Researcher: The starting design is a 79-residue minibinder: MKIKSPDVEVIYDGDNITVKVKEPPGKEGKSEKEKEKEKKEIEEILEDIAKEFKDEIKDPEALVILLSFGAMLARLLLK

Its target is a DUF4878 domain-containing protein from Prevotella amnii: MYRHHKTAFFIAALLLTMLTNCGTNNNKASKYEQEAAKKAQYYYEQLLKGHYTYCIKGEFRSQHLPVSYQKQLKLNLEKFSKARFKDQAKIDSITISNTSALTKDSIVNVYLVLHRANKTKDQIIARMIKYKNRWLML

Predicted complex (target, then binder):
Amino acid sequence: MYRHHKTAFFIAALLLTMLTNCGTNNNKASKYEQEAAKKAQYYYEQLLKGHYTYCIKGEFRSQHLPVSYQKQLKLNLEKFSKARFKDQAKIDSITISNTSALTKDSIVNVYLVLHRANKTKDQIIARMIKYKNRWLML
Amino acid sequence: MKIKSPDVEVIYDGDNITVKVKEPPGKEGKSEKEKEKEKKEIEEILEDIAKEFKDEIKDPEALVILLSFGAMLARLLLK
């Protein structure tokens, strides 16, 4: 049975409108903050999928590690995740709720919402730093 | 010896490894009791990881990075 309601699209449009009328002089994320937020979302989605290569390459402290160390970290993460989280609650999606820039330190806090399969939501904060023209996790 | 990252502090005391998880920055609305319980759960998991991989990972900074990812995964996947 096709129960297609335009209510979901209408709600999404209202949410976009609400983002534009936040009521403060910092009412929309700059292009700078939006880039940070997209990268944070990407890295956390990869982390959820068990795709650790790009997460490790996107971590600020890993930039100083030899490639062999990064490969070892990937293997360690795969082993740990498999052993510890094999029966974990599923996450349906990760969305961006807000951003804030921290002074002139090239750091952006990205607020991510975890939409869990049990219909609960959690908010986490991804701290992102721009380093050599790339957004990396702190 | 202490090794720190934004989210994780690793303390070496002889053969013992203690891991402390720092509260995330920002205005998360969980109660103090819920935050403390989650923090302790994550710290216990991270200490187990440290024990498992200490001899395999010789660079202390690499171990801290592993534990930082472990903390990220725990926050995503613990309920």

How does the binder sit?

Modeller: Every structure and outcome here is computed, not measured, with effects judged by comparing predicted interfaces. I label target residues as such; all others are the binder's.

The second helix lies along a largely hydrophobic surface. Leu66 meets target Asn76 and Leu77, while Phe69 nestles among target Cys55, Ile56, Glu59, Leu77 and Met137. Met72, Leu73 and Leu76 gather around target Leu47, and Leu77 rests against target Phe85 and Gln88. From the first helix, Ile45 and Ile49 cover target Phe80, and Glu52 pairs with target Lys79. Each mutant is built on the best design so far, the incumbent, and compared with it.

Researcher: What is the expected outcome of Leu66Phe + Leu78Ser + Lys79Arg?

Modeller: Binding is likely impaired. Phe66 adds target Leu73 and Phe80 to its neighbours, Ser78 lets go of target Phe85, and Arg79 gains a backbone hydrogen bond to target Arg116. Ile45 loses target Phe80 and Glu52 loses its salt bridge, so the larger ring may be displacing the first helix.

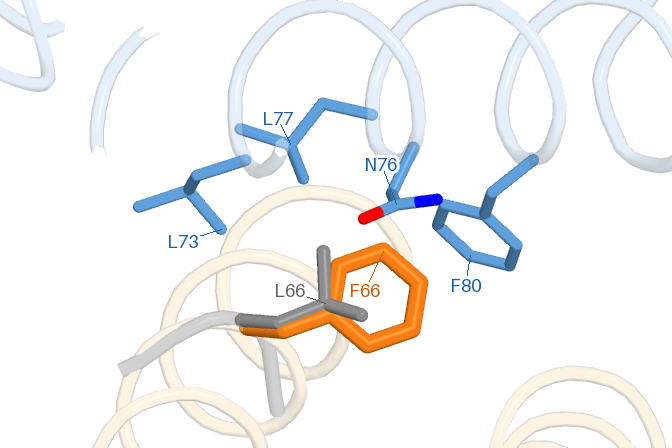
Leu66Phe beside target Leu73, Asn76, Leu77 and Phe80, with the old side chain gray, the new one orange and target residues blue. Each close-up shows one of several predicted models, with close polar atoms joined by dashes; the text counts only contacts that most of the models share.

Researcher: True or false: Val64Leu + Leu77Ala + Lys79Arg binds less tightly than the incumbent.

Modeller: False; predicted binding is roughly equal. Position 64 still only grazes target Arg61, and the small Ala77 keeps target Phe85 and Gln88. Arg79 forms a salt bridge with target Asp122 but approaches the positive target Arg116, effects that may cancel. The starting design stays.

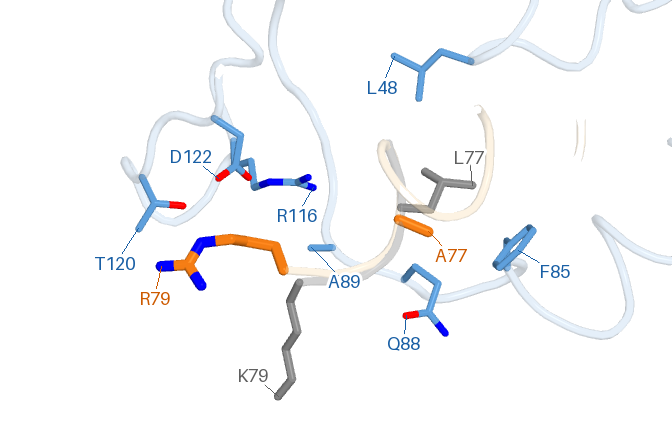
Leu77Ala and Lys79Arg with target Phe85, Gln88, Arg116 and Asp122.

Researcher: How do you rate Ile49Leu + Val64Leu?

Modeller: Beneficial, the prediction says, and this becomes the incumbent. Leu49 lies against target Phe80 as isoleucine did, while Leu64 has no lasting contact. Elsewhere, Ser5 gains a hydrogen bond and Asp7 a salt bridge, both to target Arg61. Leucine's different branching at 49 may let the binder settle better, though neither swap is tested alone.

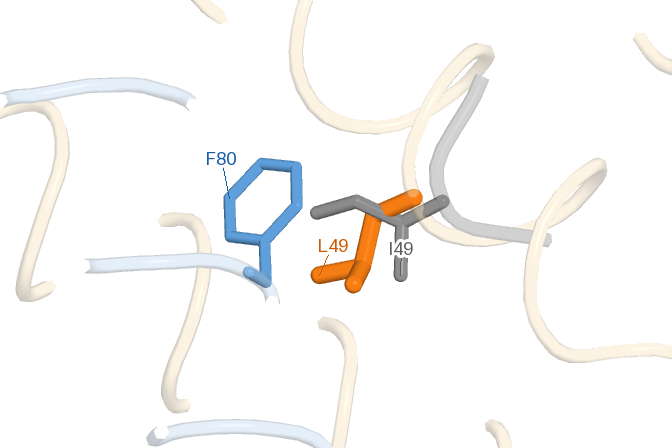
Ile49Leu beside target Phe80.

Researcher: What's the verdict on Pro25Leu + Leu66Phe + Leu77Gly?

Modeller: Unfavorable: weaker predicted binding. Leu25 only brushes target Ile125, where proline sat firmly. Phe66 keeps leucine's partners, but Gly77 nearly loses target Phe85 and Gln88, and the new links to target Arg61 disappear. Glycine offers no side chain and tends to loosen helices, which may contribute.

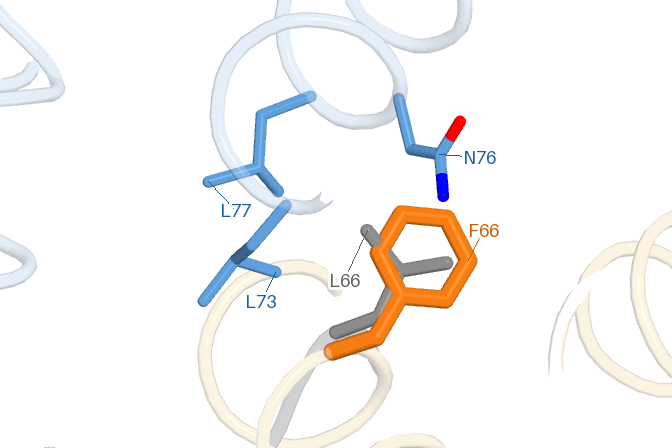
Leu66Phe with target Leu73, Asn76 and Leu77.

Researcher: Does Gly70Ala + Lys79Arg strengthen binding?

Modeller: No, modelled binding gets weaker. Gly70 skims target Leu77, whereas alanine presses against target Phe80, and Leu66 loses target Leu73. Position 79 stays loosely engaged. Perhaps the helix lies so close at 70 that even a methyl group shifts it.

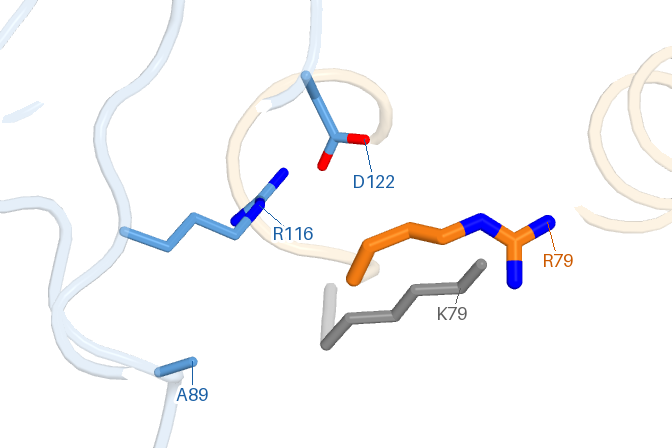
Lys79Arg with target Ala89, Arg116 and Asp122.

Researcher: What should we expect from Pro25Leu + Lys27Phe?

Modeller: Predicted binding comparable to the incumbent's. Leu25 takes over proline's contact with target Ile125, and Phe27 merely grazes target Gln123, where lysine had no stable partner. Extra hydrophobic bulk in this loop seems to find little to cover, and neither swap is kept.

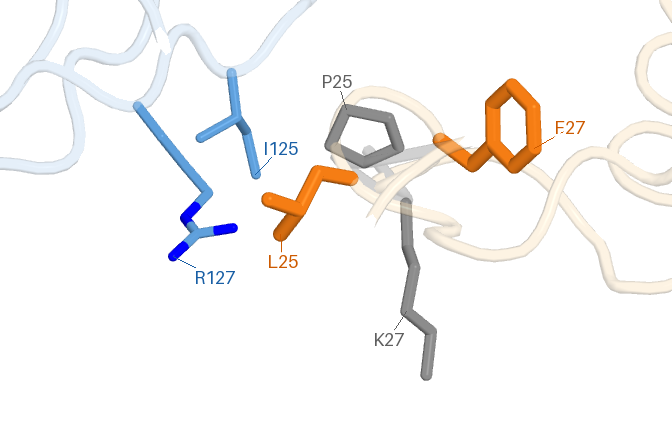
Pro25Leu and Lys27Phe with target Ile125 and Arg127.

Researcher: True or false: Gly26Lys + Phe69Tyr + Leu76Met binds less tightly.

Modeller: True, it is predicted to bind less tightly. Lys26 remains peripheral. Tyr69 hydrogen-bonds to the backbone of target Cys55 but loses target Leu47, and Met76 trades target Ile91 for target Leu48. Ile65 and Met72 also shed hydrophobic contacts, so the new bond may not repay the disturbed packing.

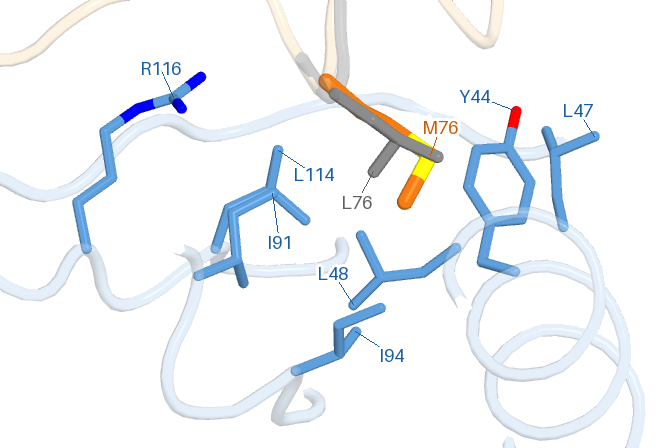
Leu76Met among target Tyr44, Leu47, Leu48, Ile91, Leu114 and Arg116.

Researcher: Rate Ile45Val + Ile57Gly + Leu77Ile.

Modeller: Very harmful to expected binding. The shorter Val45 no longer reaches target Phe85, Gly57 gives up light contact with target Leu73 and Asn76, and Asp7 loses its salt bridge. Ile77 keeps leucine's partners. Thinner packing and a floppier loop between the helices could both contribute.

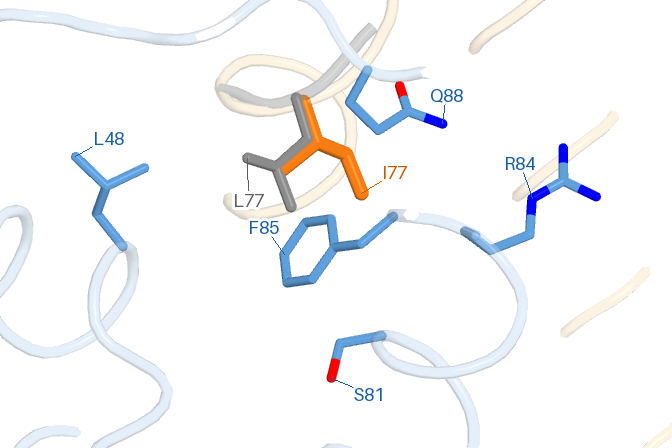
Leu77Ile with target Leu48, Phe85 and Gln88.

Researcher: Your verdict on Glu56Thr + Leu77Ala?

Modeller: Unfavorable, with weaker computed binding. Glu56 hydrogen-bonds to target Gln72 and Asn76, and the shorter threonine reaches neither. Ala77 retains target Phe85 and Gln88, as it did in an earlier neutral mutant, so suspicion falls on position 56.

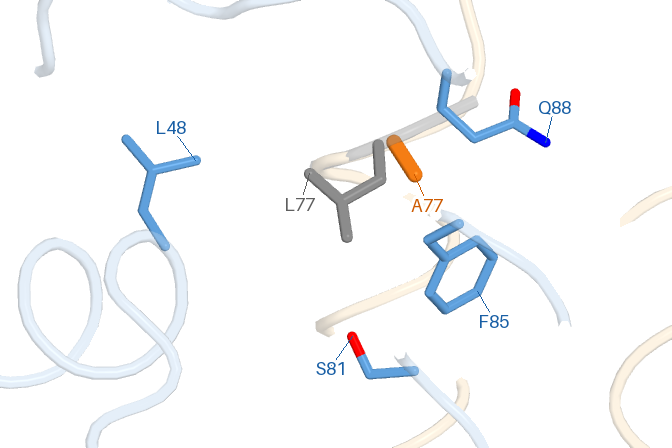
Leu77Ala with target Leu48, Ser81, Phe85 and Gln88.

Researcher: Does Ile45Trp + Phe69Glu tighten binding?

Modeller: No, predicted binding gets much weaker. Trp45 keeps isoleucine's partners, but Glu69 loses target Leu47, Leu77 and Met137 and sits near the negative target Glu59. Putting a carboxylate in a greasy pocket beside a like charge is plausibly costly. The salt bridges from Asp7 and Glu52 also break.

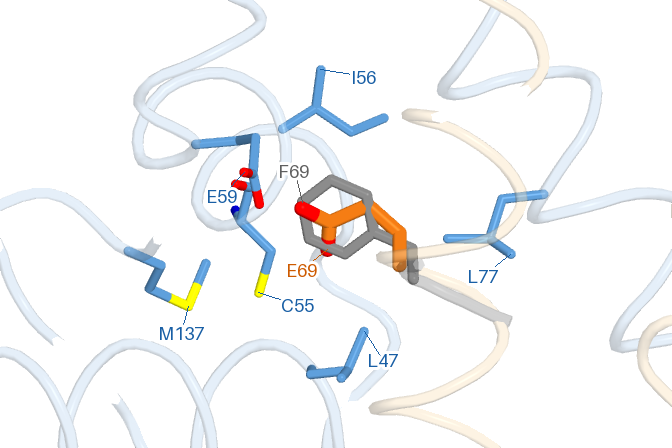
Phe69Glu among target Leu47, Cys55, Ile56, Glu59, Leu77 and Met137.

Researcher: Give me the expected outcome of Gly26Ala + Leu66Lys + Leu77Tyr.

Modeller: Binding is likely to be severely impaired. Ala26 stays marginal. Lys66 hydrogen-bonds to target Asn76 but abandons target Leu77, while Tyr77 adds packing and a hydrogen bond to the backbone of target Leu48. Glu52, Phe53 and Glu56 all lose contacts, suggesting that the added charge or bulk unsettles the first helix.

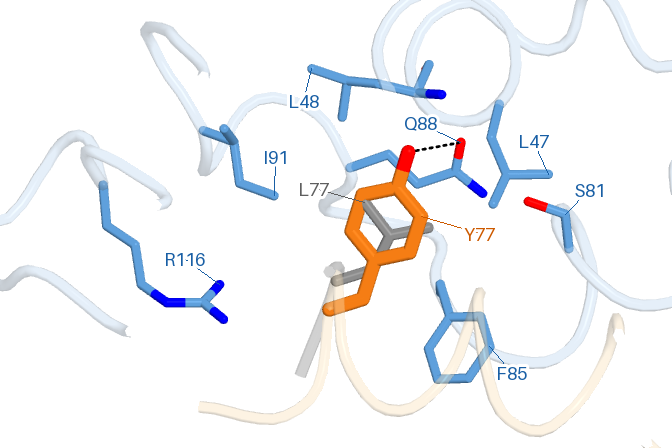
Leu77Tyr with target Leu48, Phe85 and Gln88.

Researcher: True or false: Glu28Asn + Leu77Val + Lys79Val weakens binding.

Modeller: False; modelled binding is about equal, and the incumbent stays. Position 28 still skims target Gln123, Val77 holds target Phe85 and Gln88, and Val79 leans on target Asp122 instead of brushing target Ala89. A smaller hydrophobic residue again seems adequate at 77.

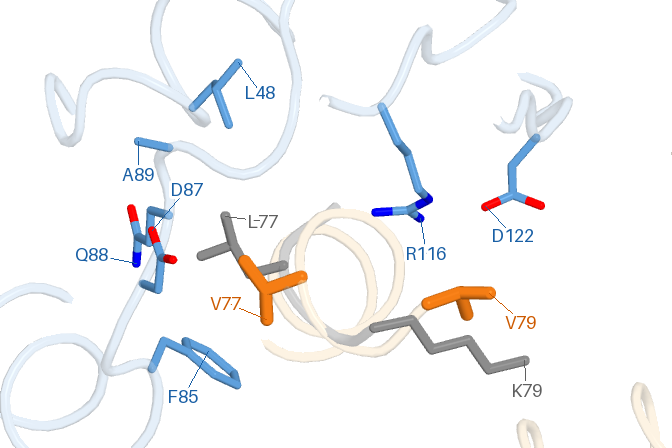
Leu77Val and Lys79Val with target Phe85, Gln88, Ala89 and Asp122.

Researcher: How does Leu49Trp + Phe53Leu + Gly70Leu rate?

Modeller: Very harmful, by prediction. Trp49 spreads from target Phe80 onto target Arg84 and Phe85. Leu53 leaves target Asn76 and Lys79 for target Phe80, which Leu70 also meets. Ile45 loses that ring, and Ser5 and Asp7 release target Arg61. I infer crowding around target Phe80: added contacts need not mean a better fit.

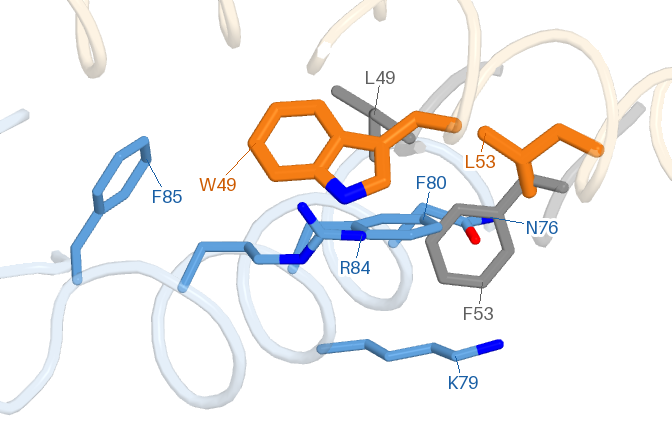
Phe53Leu and Leu49Trp with target Asn76, Lys79, Phe80, Arg84 and Phe85.

Researcher: What's the verdict on Phe53Leu + Leu73Asn?

Modeller: Strongly unfavorable: far weaker predicted binding. In the incumbent, Phe53 touches target Asn76 and Lys79, and Leu73 sits against target Leu47 and Tyr52. The mutant cannot be placed reliably, so there are no new contacts to read. A polar amide probably suits the hydrophobic site at 73 poorly.

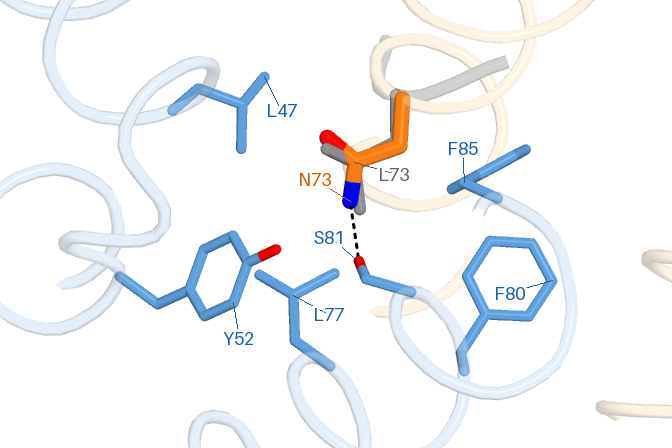
Leu73Asn with target Leu47, Tyr52, Phe80 and Phe85.

Researcher: Is binding strengthened by Ala62Trp + Leu66Trp + Phe69Val?

Modeller: No, it is expected to weaken greatly. Trp62 reaches target Leu65, Pro66 and Tyr69, where alanine made little contact. But Trp66 loses target Leu77, and that residue is all Val69 retains of phenylalanine's pocket. New packing at the edge apparently cannot make up for a hollow centre.

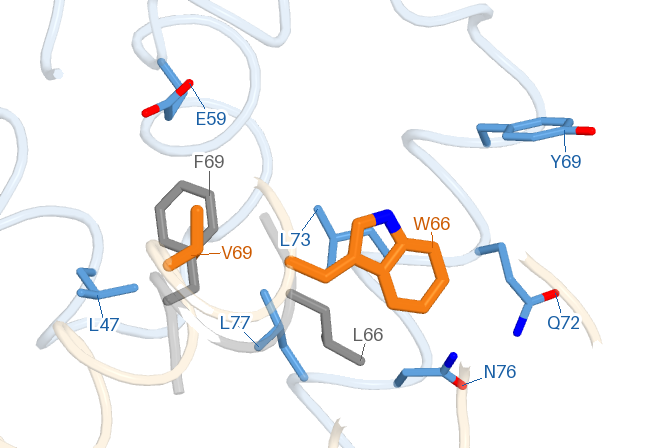
Phe69Val and Leu66Trp with target Leu47, Glu59, Leu73, Asn76 and Leu77.

Researcher: What is the outlook for Glu52Arg + Met72His?

Modeller: Predicted binding is heavily impaired. Reversing the charge at 52 removes the salt bridge to target Lys79. His72 hydrogen-bonds to target Tyr44 but loses target Met137, and Ser5 releases target Arg61. A short, rigid ring may fit worse than a flexible chain, though the two swaps cannot be separated.

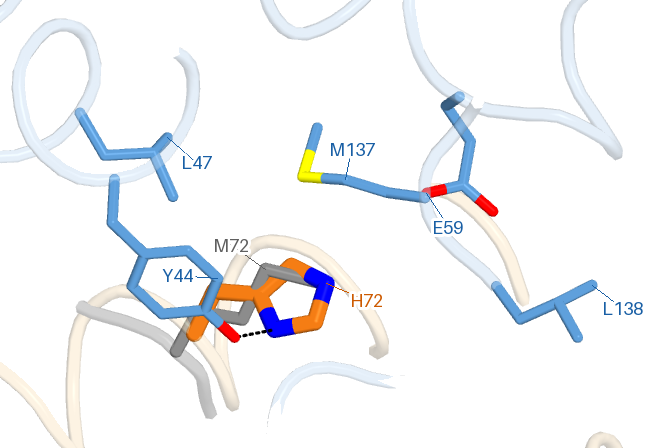
Met72His with target Tyr44, Leu47 and Met137.

Researcher: True or false: Met72Lys + Leu78Ser + Lys79Arg binds less tightly.

Modeller: False; it is predicted to bind more tightly, and all three swaps join the incumbent. Lys72 loses target Met137, keeps target Tyr44 and Leu47, and hydrogen-bonds to the backbone of target Leu138. Its long stem plausibly stands in for methionine while its tip finds a polar partner. Positions 78 and 79 keep their contacts. Lys4 gains a backbone bond to target Arg61 as Ser5, Asp7 and Ser68 let go of it, and Pro6 meets target Arg127 and Leu138, so the gain may be shared.

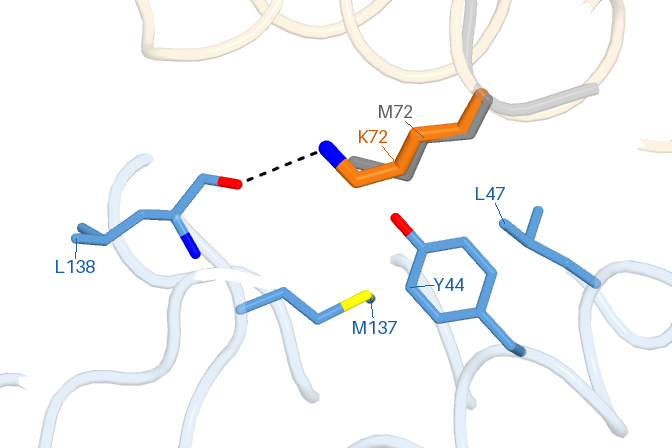
Met72Lys with target Tyr44, Leu47, Met137 and Leu138.

Researcher: Rate Lys27Leu + Glu61Tyr.

Modeller: Neutral in the prediction, so the incumbent stays. Leu27 touches target Asp122 as lysine did. Tyr61 forfeits the salt bridge to target Arg61, and Lys4 loses its bond there too. The contacts don't explain why this costs so little.

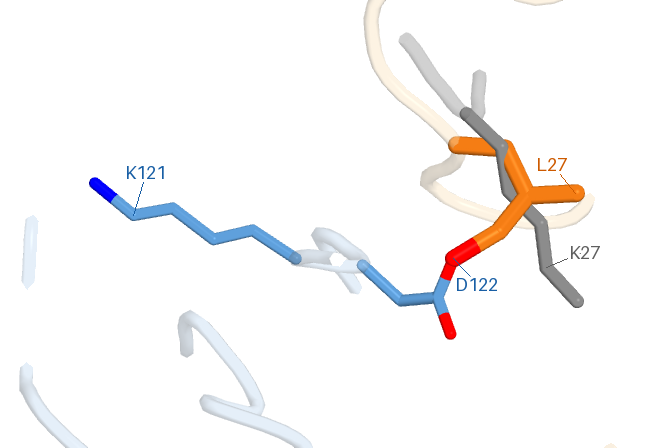
Lys27Leu with target Lys121 and Asp122.

Researcher: What's the verdict on Glu28Ser + Gly29Glu + Phe53Ser?

Modeller: Favorable: stronger predicted binding, and a new incumbent. Positions 28 and 29 have no stable target partner before or after. Phe53 lay against target Asn76 and Lys79; serine instead hydrogen-bonds to that asparagine, and Ile57 settles onto target Gln72, Leu73 and Asn76. Removing the ring may let the loop close in, outweighing the loss of Glu52's salt bridge.

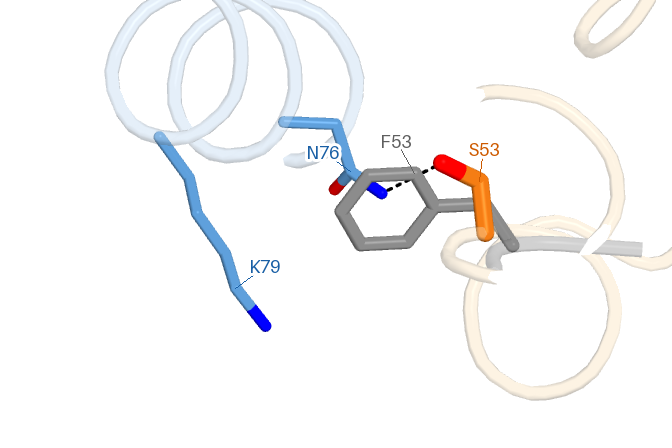
Phe53Ser with target Asn76 and Lys79.

Researcher: Which design is best overall?

Modeller: That one, predicted to bind far better than the start, with a confidently modelled interface. It carries Glu28Ser + Gly29Glu + Ile49Leu + Phe53Ser + Val64Leu + Met72Lys + Leu78Ser + Lys79Arg: MKIKSPDVEVIYDGDNITVKVKEPPGKSEKSEKEKEKEKKEIEEILEDLAKESKDEIKDPEALLILLSFGAKLARLLSR

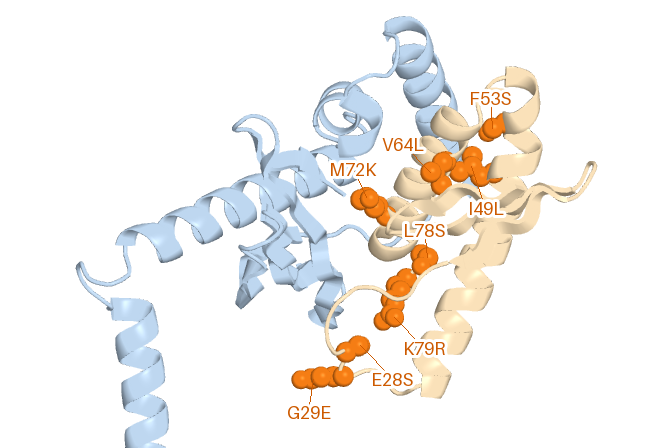
The final complex, with the target pale blue, the binder pale orange and side chains that differ from the start as orange spheres.

Researcher: What does this target want from a binder?

Modeller: The swaps came in groups, so lessons about single positions are inferences. The predictions favor a closely fitted hydrophobic face on the second helix: phenylalanine at 69, leucines at 66, 73 and 76, and glycine at 70. Position 77 accepts leucine, valine or alanine. At 72 they favor a long, flexible chain, with lysine offering both packing and a hydrogen bond.

On the first helix and the following loop, they favor medium aliphatic residues at 45 and 49 against target Phe80, with Ser53 and Glu56 hydrogen-bonding to target Asn76 and Ile57 packed alongside. The salt bridges from 7, 52 and 61 appear dispensable, and the loop around 27 and 28 is tolerant.

They disfavor charge or added bulk at 66, a smaller or more polar residue at 69, a polar one at 73, glycine at 57 or 77, and crowding around target Phe80. A new hydrogen bond seems worthwhile only when the hydrophobic core of the interface stays seated.